# An antibody Fv against a Hyphomicrobiales acylphosphatase

The starting design is an antibody Fv that lies across a helix, a strand edge and the adjoining loops of an acylphosphatase from Hyphomicrobiales. Computation supplies every structure here and every verdict on whether binding rises, falls or holds; nothing is measured.

Target: MTQNGNKQTELFRFSGDVNKPDFLHWICHRANRLGLNGWVREDVSAKSIEVLASGPEELLDAMELGCSLGPITVWVEDVERYPHKSDSPVPNGFNILNPVD

Starting design: VH: DVQLQESGPSLVKPSQTLSLTCSVTGDSITRKFWSWIRKFPGNRLEYMGFVTPRGRPYYNPSLKSRISITRDTSKNQYYLDLNSVTTEDTATYYCANGPISYWGQGTLVTVSA VL: DIVLTQSPATLSVTPGNSVSLSCRASQSISKNLHWYQQKSHESPRLLIKYADERMSGIPSRFSGSGSGTDFTLSINSVETEDFGMYFCQQSSGILRTFGGGTKLEIK

The two are predicted to dock like this:
């Protein structure tokens, strides 16, 4: 799974009909299966789900694809993905954070 | 309001490459998944593939050796190339967003000698 | 591939009557089933997402039900504007697939 080498840290934002508790848990479960580090949280004001993920680019691509397909009655209309410049380290493991706003 | 418009030739000869353009207005193609779908005579629909916000394509396995989906972000366009066409590729071709909640108007492409 | 089988292929109905259209999946797809309408010379229109969630602007006479492998689109009191093709589409895997369609026509 891990390609041993280049790890990237990226922030994803999934927007649409996405504010469902099962989606957060699904994302967390998938990230852990892929061996990604980071977190997922609801952004209430943006009506979106935000994911910070660190790992090989191939596995980050797999995370984007899985989330974007709407696996549990979620309807994803928009996907943003961009490099994350971190002033703090990415946590070990992958967890659900409290919502923001 | 997002609009999709297909363009390209209406007639292609067998063994040639079918090339279509989808022009997107009202949104950036880097924010969504974008799909190609075709409808054969007799009303059968086939999902051909999509391109991700980062530009990575995913293809229907039945077309994998012949299909290419690419894009030009500066023109806000994405493209379909289908190689080695036969008369069985005659269809109306649609572009659509990732969840397929809205479609272009469609363009009929006839493959004929 | 996940195969979607729609039945009947053609359904003739007098306006005002109610109809049900069937879509069966070759394996369980949970509620990842969507319904489209396509009238002559128009692009398809999404009616219902996730088996039973009607899209904004779709008349309440349209409803969907089902989960797993068996799905139904119901049209209560068919209107003349409802005639056309109806397709189901699944989104359970990366490869999205469509059913063969049901033609709803005037009796």
């Amino acid at each position: 799974m891990t390609q041993n080498g280049n790890k990237q840290t990226e922030l994803f934002r999934f927007s649409g009909d996405v504010n469902k508790p099962d989606f957060l848990h699904w994302i967390c479960h998938r990230a852990n299966r892929l061996g990604l580090n980071g977190w997922v949280r609801e952004d209430v004001s943006a009506k979106s789900i935000e994911v910070l993920a660190s790992g090989p680019e191939e596995l980050l691509d797999a995370m984007e694809l899985g989330c974007s397909l709407g696996p549990i009655t979620v309807w994803v209309e928009d996907v943003e993905r961009y490099p994350h410049k971190s002033d703090s380290p990415v946590p070990n493991g992958f967890n659900i954070l409290n919502p923001v706003d | 309001d997002v609009q999709l418009q297909e363009s390209g030739p209406s007639l292609v000869k067998p063994s040639q490459t079918l090339s279509l353009t989808c022009s997107v207005t009202g949104d950036s193609i880097t924010r969504k998944f974008w799909s190609w779908i075709r409808k054969f005579p007799g009303n059968r629909l086939e999902y051909m593939g999509f391109v991700t916000p980062r530009g990575r394509p995913y293809y229907n396995p039945s077309l994998k050796s012949r299909i290419s989906i690419t894009r030009d972000t500066s023109k806000n366009q994405y493209y379909l190339d289908l190689n080695s066409v036969t008369t069985e590729d005659t269809a109306t071709y649609y572009c659509a967003n990732g969840p397929i909640s809205y479609w272009g108007q469609g363009t009929l492409v006839t493959v004929s000698a | 591939d996940i195969v979607l089988t729609q039945s009947p292929a053609t359904l003739s109905v007098t306006p005002g009557n109610s109809v049900s259209l069937s879509c069966r999946a070759s394996q369980s797809i949970s509620k990842n089933l969507h319904w489209y309408q396509q009238k002559s010379h128009e692009s398809p229109r999404l009616l219902i997402k996730y088996a039973d969630e009607r899209m904004s602007g779709i008349p309440s006479r349209f409803s969907g039900s089902g989960s797993g492998t068996d799905f139904t689109l119901s049209i209560n009191s068919v209107e003349t504007e409802d005639f056309g093709m109806y397709f189901c589409q699944q989104s359970s895997g990366i490869l999205r697939t469509f059913g063969g369609g049901t033609k709803l026509e005037i009796k």

Binder residues carry H: or L: for the heavy or light chain, and target residues have no prefix. Numbering is sequential along each chain.

On the target's helix, H:F33, H:F50, H:Y58 and L:I94 gather around L65, while H:R56 pairs with D61. Along the strand, H:R31 and H:K32 form salt bridges with E80 and D78. Both chains surround the target's W75.

## The helix face and its acidic rim

Trial 1, H:Y102N/L:I94R, ranks far worse than the start, which stays in place. H:Y102 has no steady target contact, whereas L:I94, in CDR-L3, rests on L65 and L69. Arginine plausibly suits those leucines poorly, but the variant has no reliable pose and neither replacement is tested alone.

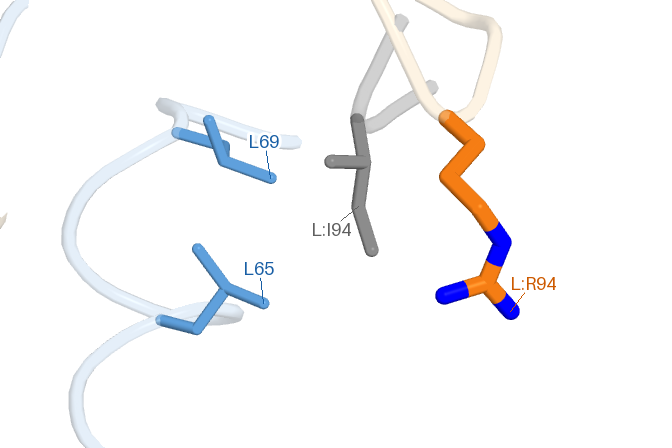
L:I94R near target L65 and L69, laid onto the earlier pose, with the old side chain gray, the new one orange and target residues blue. Here and below, any dashes link polar atoms that lie close in one sampled model; the text counts only contacts that most of the models share.

In trial 2, H:F50R/H:R54K also ranks far worse and is dropped. In CDR-H2, H:F50 covers L65, and H:R54 pairs with E10 while lying against R81. The variant cannot be placed confidently, so a charge beside L65 and the shorter reach of lysine both remain possible causes.

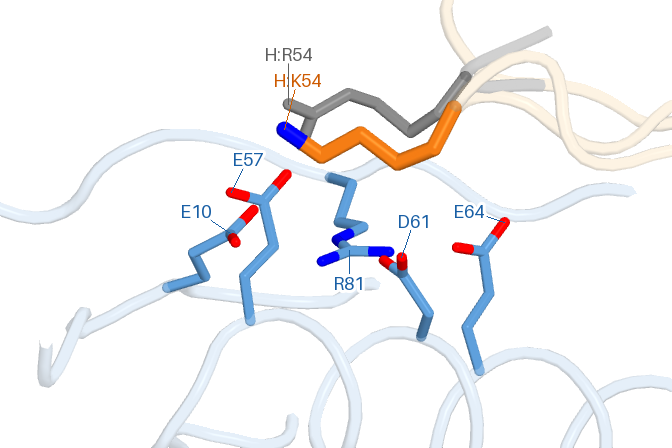
H:R54K with target E10, E57, D61, E64 and R81.

## The strand edge

Trial 3 makes H:P99N, which ranks better and becomes the best design so far. The CDR-H3 proline packs against W75. Asparagine keeps that contact and adds a hydrogen bond to the backbone of V76. Proline has no donor to offer, so this bond is a likely source of the gain.

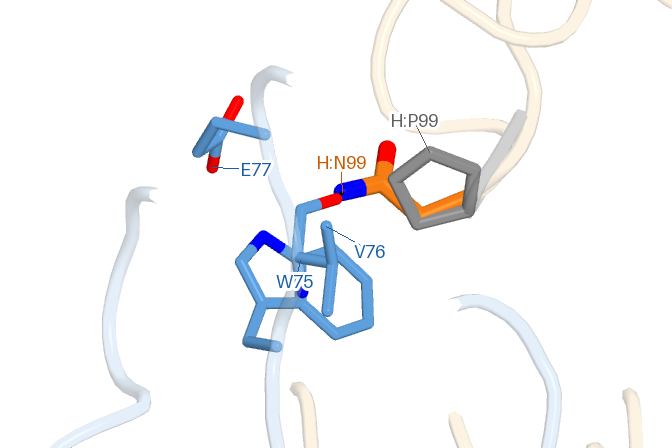
H:P99N with target W75, V76 and E77.

H:K32R, in trial 4, ranks far worse and is not kept. The CDR-H1 lysine forms a salt bridge with D78. Arginine still touches D78 but trades the bridge for a hydrogen bond to the E77 backbone. Despite the equal charge, its broad, flat tip may fit this spot less well.

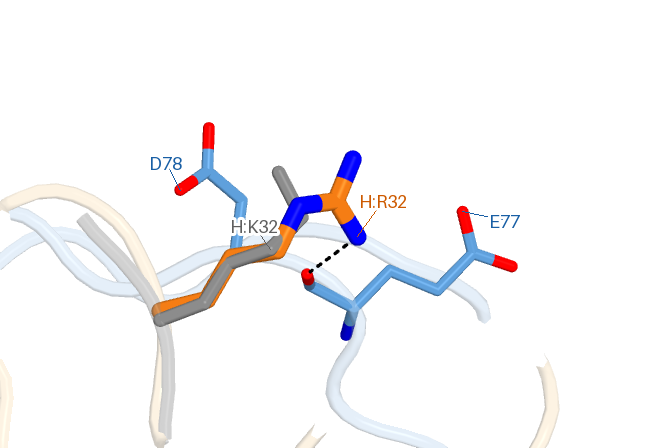
H:K32R with target E77 and D78.

Trial 5 combines H:P53I/L:N32Q and ranks far better, so both are carried forward. Isoleucine retains the CDR-H2 proline's packing on E64 and V79 and extends it to E80. In CDR-L1, asparagine only grazes P71 and I72, whereas the longer glutamine hydrogen-bonds to the I72 backbone. H:K32 also gains a bond to the E77 backbone. Added packing and added reach could each help, and they share the credit.

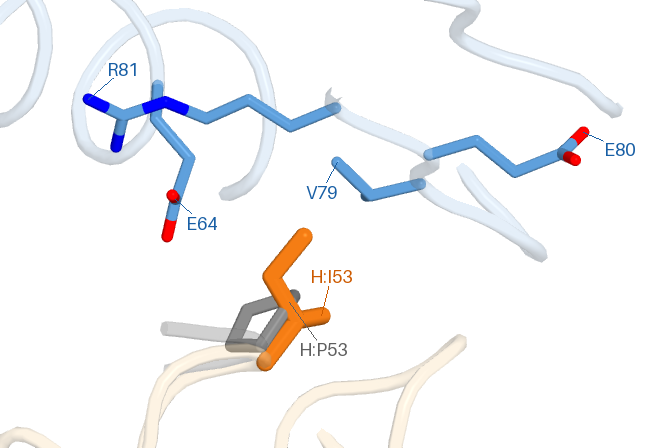
H:P53I with target E64, V79, E80 and R81.

With H:R31H/H:I53Y/L:M55R, trial 6 ranks far worse, and the trial 5 design stays. The binder adopts a different pose. Histidine loses the arginine's bridges to D78 and E80, and its backbone pairs with R81 instead of V79. Tyrosine leaves the isoleucine's site for E10, R81 and Y82, while L:R55 newly touches W75. These contacts apparently do not repay the loss of the original alignment along the strand.

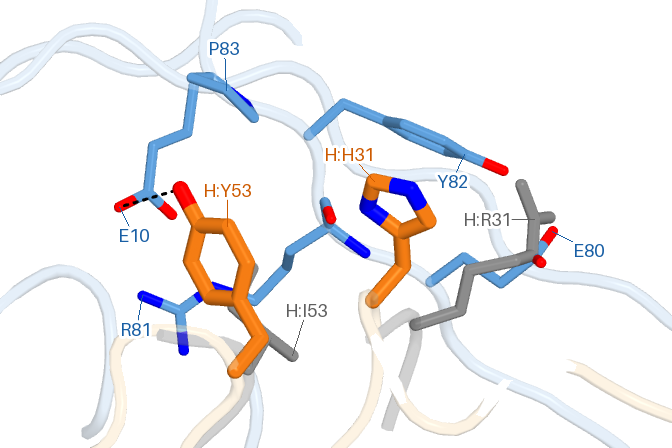
H:I53Y and H:R31H with target E10, E80, R81, Y82 and P83, the two designs superimposed.

## Where CDR-H1 and CDR-H2 meet helix and strand

Trial 7, H:F33Y/L:A51V/L:L95I, ranks better and is the new best design so far. The phenylalanine lies on L65, S68 and L69. Tyrosine packs on E64, L65 and S68 and hydrogen-bonds to E64, although H:K32 loses its bond to E77. Neither light-chain position contacts the target steadily, before or after. The hydroxyl is the most visible explanation, but indirect light-chain effects cannot be excluded.

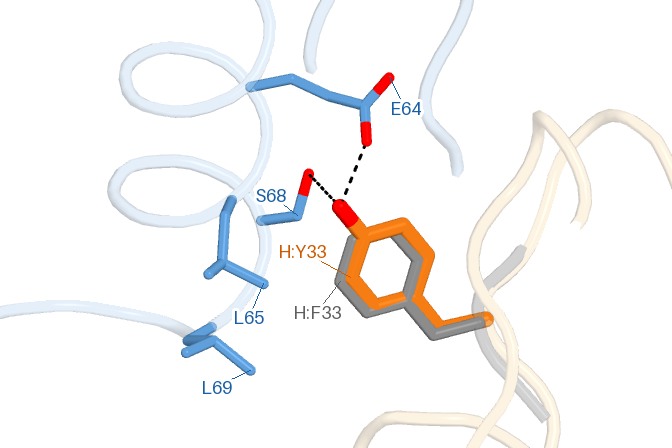
H:F33Y with target E64, L65, S68 and L69.

For H:R31W, trial 8, the ranking is about the same, and arginine stays. Tryptophan preserves the backbone hydrogen bond with V79, gives up the E80 salt bridge and spreads over V79 through Y82. Broad packing seems able to stand in for the charge pair.

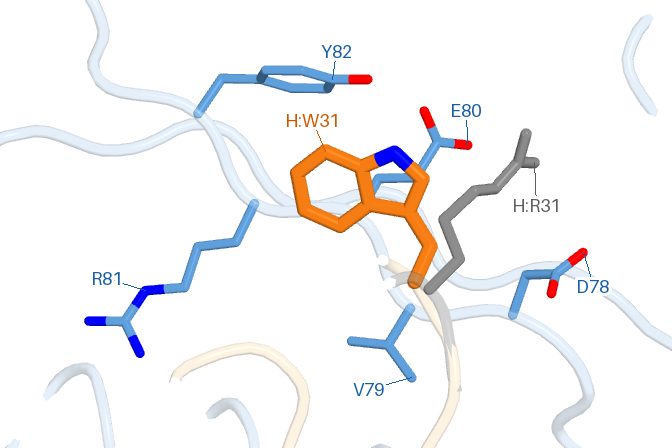
H:R31W with target D78, V79, E80, R81 and Y82.

Trial 9 brings H:Y33R/H:R54Y/H:N99D, ranks far worse and is discarded. No dependable pose emerges. The replacements remove the ring on the helix, the arginine now bridging E10 and E57, and the amide bonded to V76. Aspartate cannot donate that bond and adds negative charge near an acidic strand, but the individual costs are unknown.

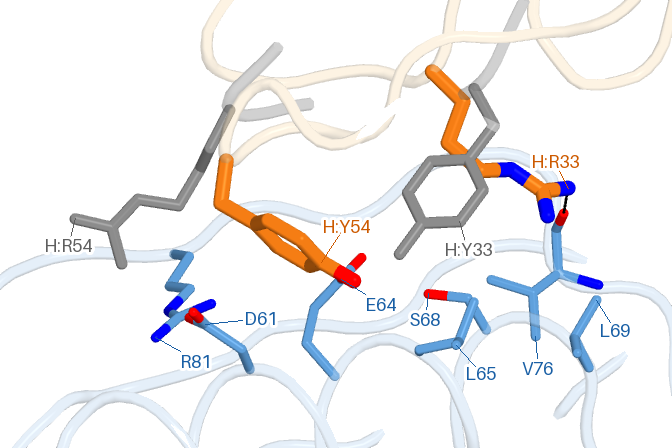
H:R54Y and H:Y33R with target D61, E64, L65, S68, L69, V76 and R81.

H:R56N/H:Y58I/L:K49V ranks far worse in trial 10 and is likewise set aside. The original residues supply a bridge to D61, a ring against L65 and, from the light-chain framework, a bridge to D17 with packing on W75. Smaller, neutral side chains may fail to reach these partners, though the pose is too uncertain to tell.

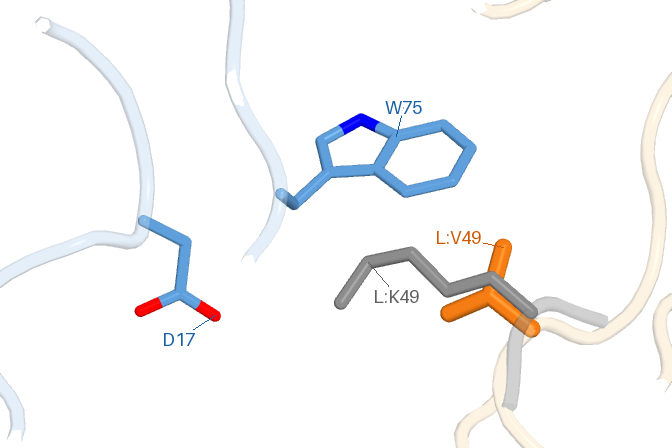
L:K49V near target D17 and W75, laid onto the earlier pose.

Trial 11 tests H:R56Y alone, and it ranks about level with the best design so far, which is retained. The D61 salt bridge gives way to a glancing contact. That bridge therefore looks dispensable, and its loss alone is unlikely to explain trial 10.

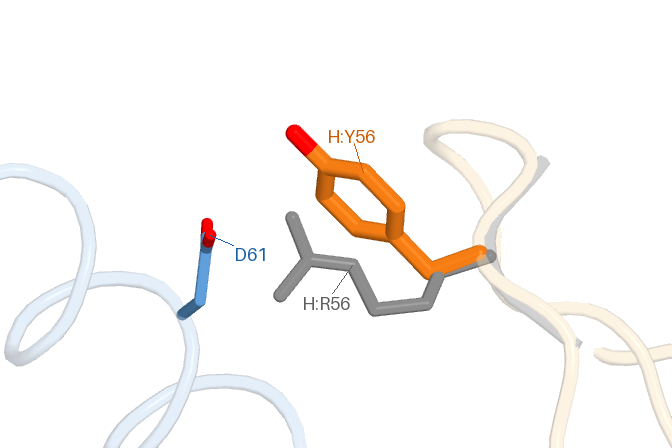
H:R56Y with target D61.

In trial 12, H:R31P/H:K32R ranks far worse and is not adopted. Proline keeps the backbone bond with V79 but loses both the packing and the bridge at E80. Arginine shifts the lysine's packing from E77 to D78 and this time keeps the salt bridge. The uncovered E80 may matter, and so may the arginine, which already ranks far worse alone.

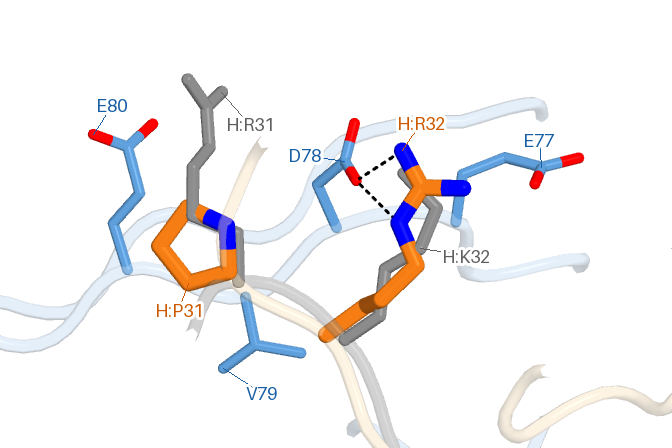
H:R31P and H:K32R with target E77, D78, V79 and E80.

## The W75 loop, the strand and the helix leucines

L:Y50F leaves the ranking essentially unchanged in trial 13, so tyrosine stays. The CDR-L2 ring still packs on T73, V74 and W75, but the hydrogen bonds to the G70 and V74 backbones disappear. L:R96 gains packing on L69. The ring appears to matter more here than the hydroxyl.

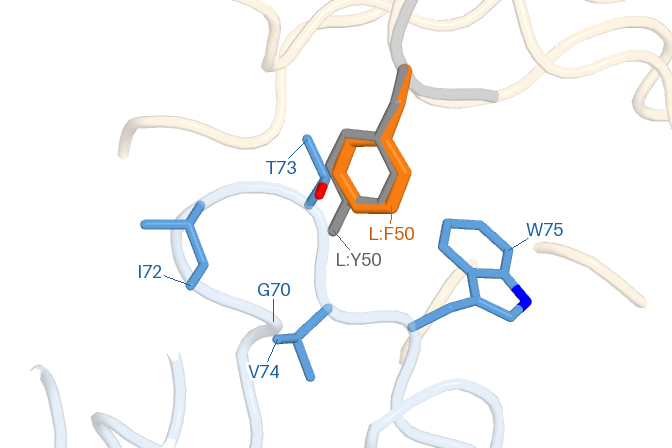
L:Y50F with target G70, I72, T73, V74 and W75.

Trial 14, H:R31M/H:F50W, ranks far worse and is dropped. Methionine keeps the V79 backbone bond and touches D78 and E80, without a salt bridge. Tryptophan extends the phenylalanine's contact from L65 to L69, but H:Y33 loses L65, L:I94 loses L69, and L:Q32 switches its bond from I72 to G70. The larger ring may crowd its neighbours, although methionine could also contribute.

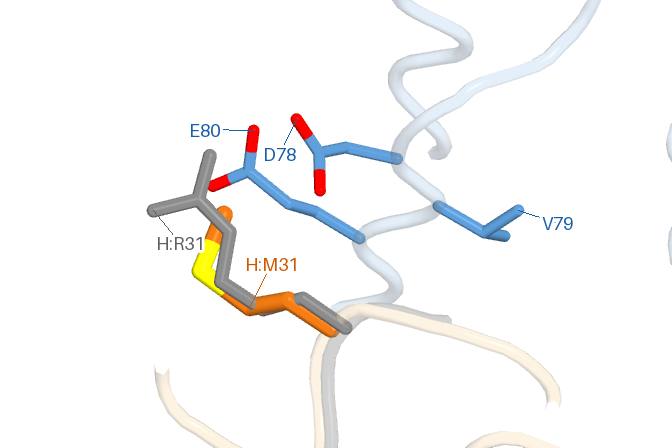
H:R31M with target D78, V79 and E80.

The pair H:R31N/L:R96M ranks far worse in trial 15, and neither is kept. Asparagine retains only the V79 backbone bond, with nothing replacing the E80 contacts. In CDR-L3, methionine loses the arginine's hydrogen bond to the L69 backbone and makes no steady contact. Either loss could be responsible.

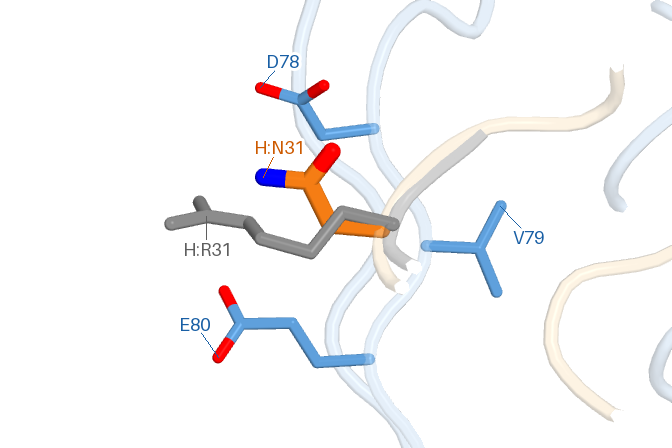
H:R31N with target D78, V79 and E80.

In trial 16, L:K49Y/L:I94Y ranks far worse and is also left behind. L:Y49 still packs on W75 but cannot form the lysine's bridge to D17. L:Y94 touches L65 as well as the isoleucine's partner L69, and L:E53 no longer lies close to the like-charged D17. The lost bridge or the added bulk may outweigh these apparent gains.

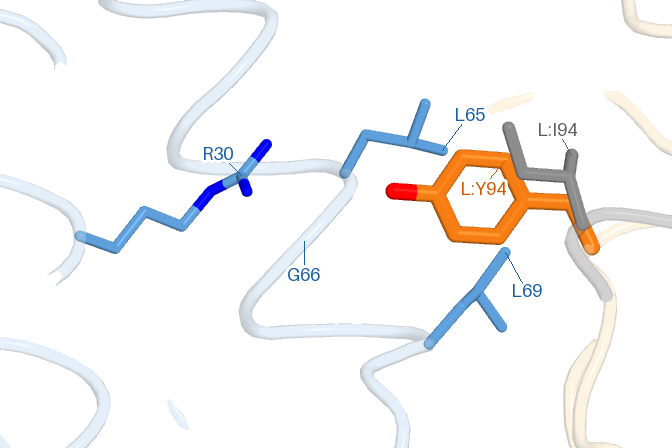
L:I94Y with target R30, L65, G66 and L69.

## The whole interface

The best design overall comes from trial 7 and carries H:F33Y/H:P53I/H:P99N/L:N32Q/L:A51V/L:L95I. It ranks far better than the start, with a confidently predicted interface.

Final design: VH: DVQLQESGPSLVKPSQTLSLTCSVTGDSITRKYWSWIRKFPGNRLEYMGFVTIRGRPYYNPSLKSRISITRDTSKNQYYLDLNSVTTEDTATYYCANGNISYWGQGTLVTVSA VL: DIVLTQSPATLSVTPGNSVSLSCRASQSISKQLHWYQQKSHESPRLLIKYVDERMSGIPSRFSGSGSGTDFTLSINSVETEDFGMYFCQQSSGIIRTFGGGTKLEIK

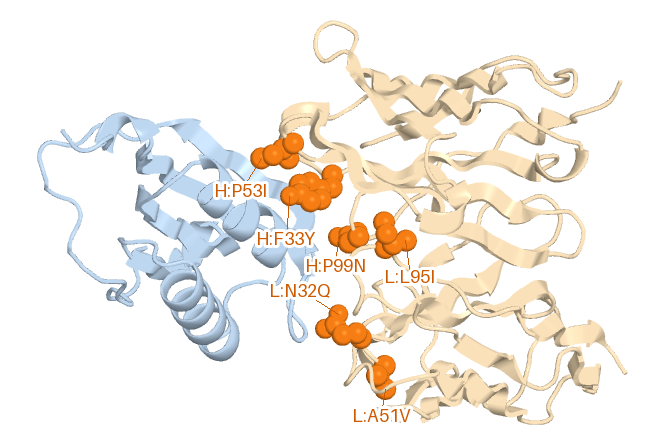
The final complex, with the target pale blue, the binder pale orange and side chains that differ from the start as orange spheres.

The predictions favor nonpolar cover on the helix leucines, supplied by H:Y33, H:F50, H:Y58 and L:I94, with the tyrosine at H:33 also bonding to E64. At W75 they favor an aromatic ring at L:50, with or without its hydroxyl. Exposed backbone suits side-chain donors: asparagine at H:99 has the clearest support, and L:Q32 and L:R96 play similar roles.

Along the strand, the favored design has isoleucine at H:53, lysine at H:32, and a large residue at H:31, arginine or tryptophan, covering E80 while its backbone pairs with V79. It also retains H:R54 and L:K49 opposite acidic residues, although neither is tested alone. The charge at H:56 appears optional.

The clearest thing to avoid is arginine at H:32. On the weaker evidence of combined replacements, the predictions also disfavor new charges or extra bulk against L65 and L69, smaller residues at H:31, and changes that shift the binder along the strand.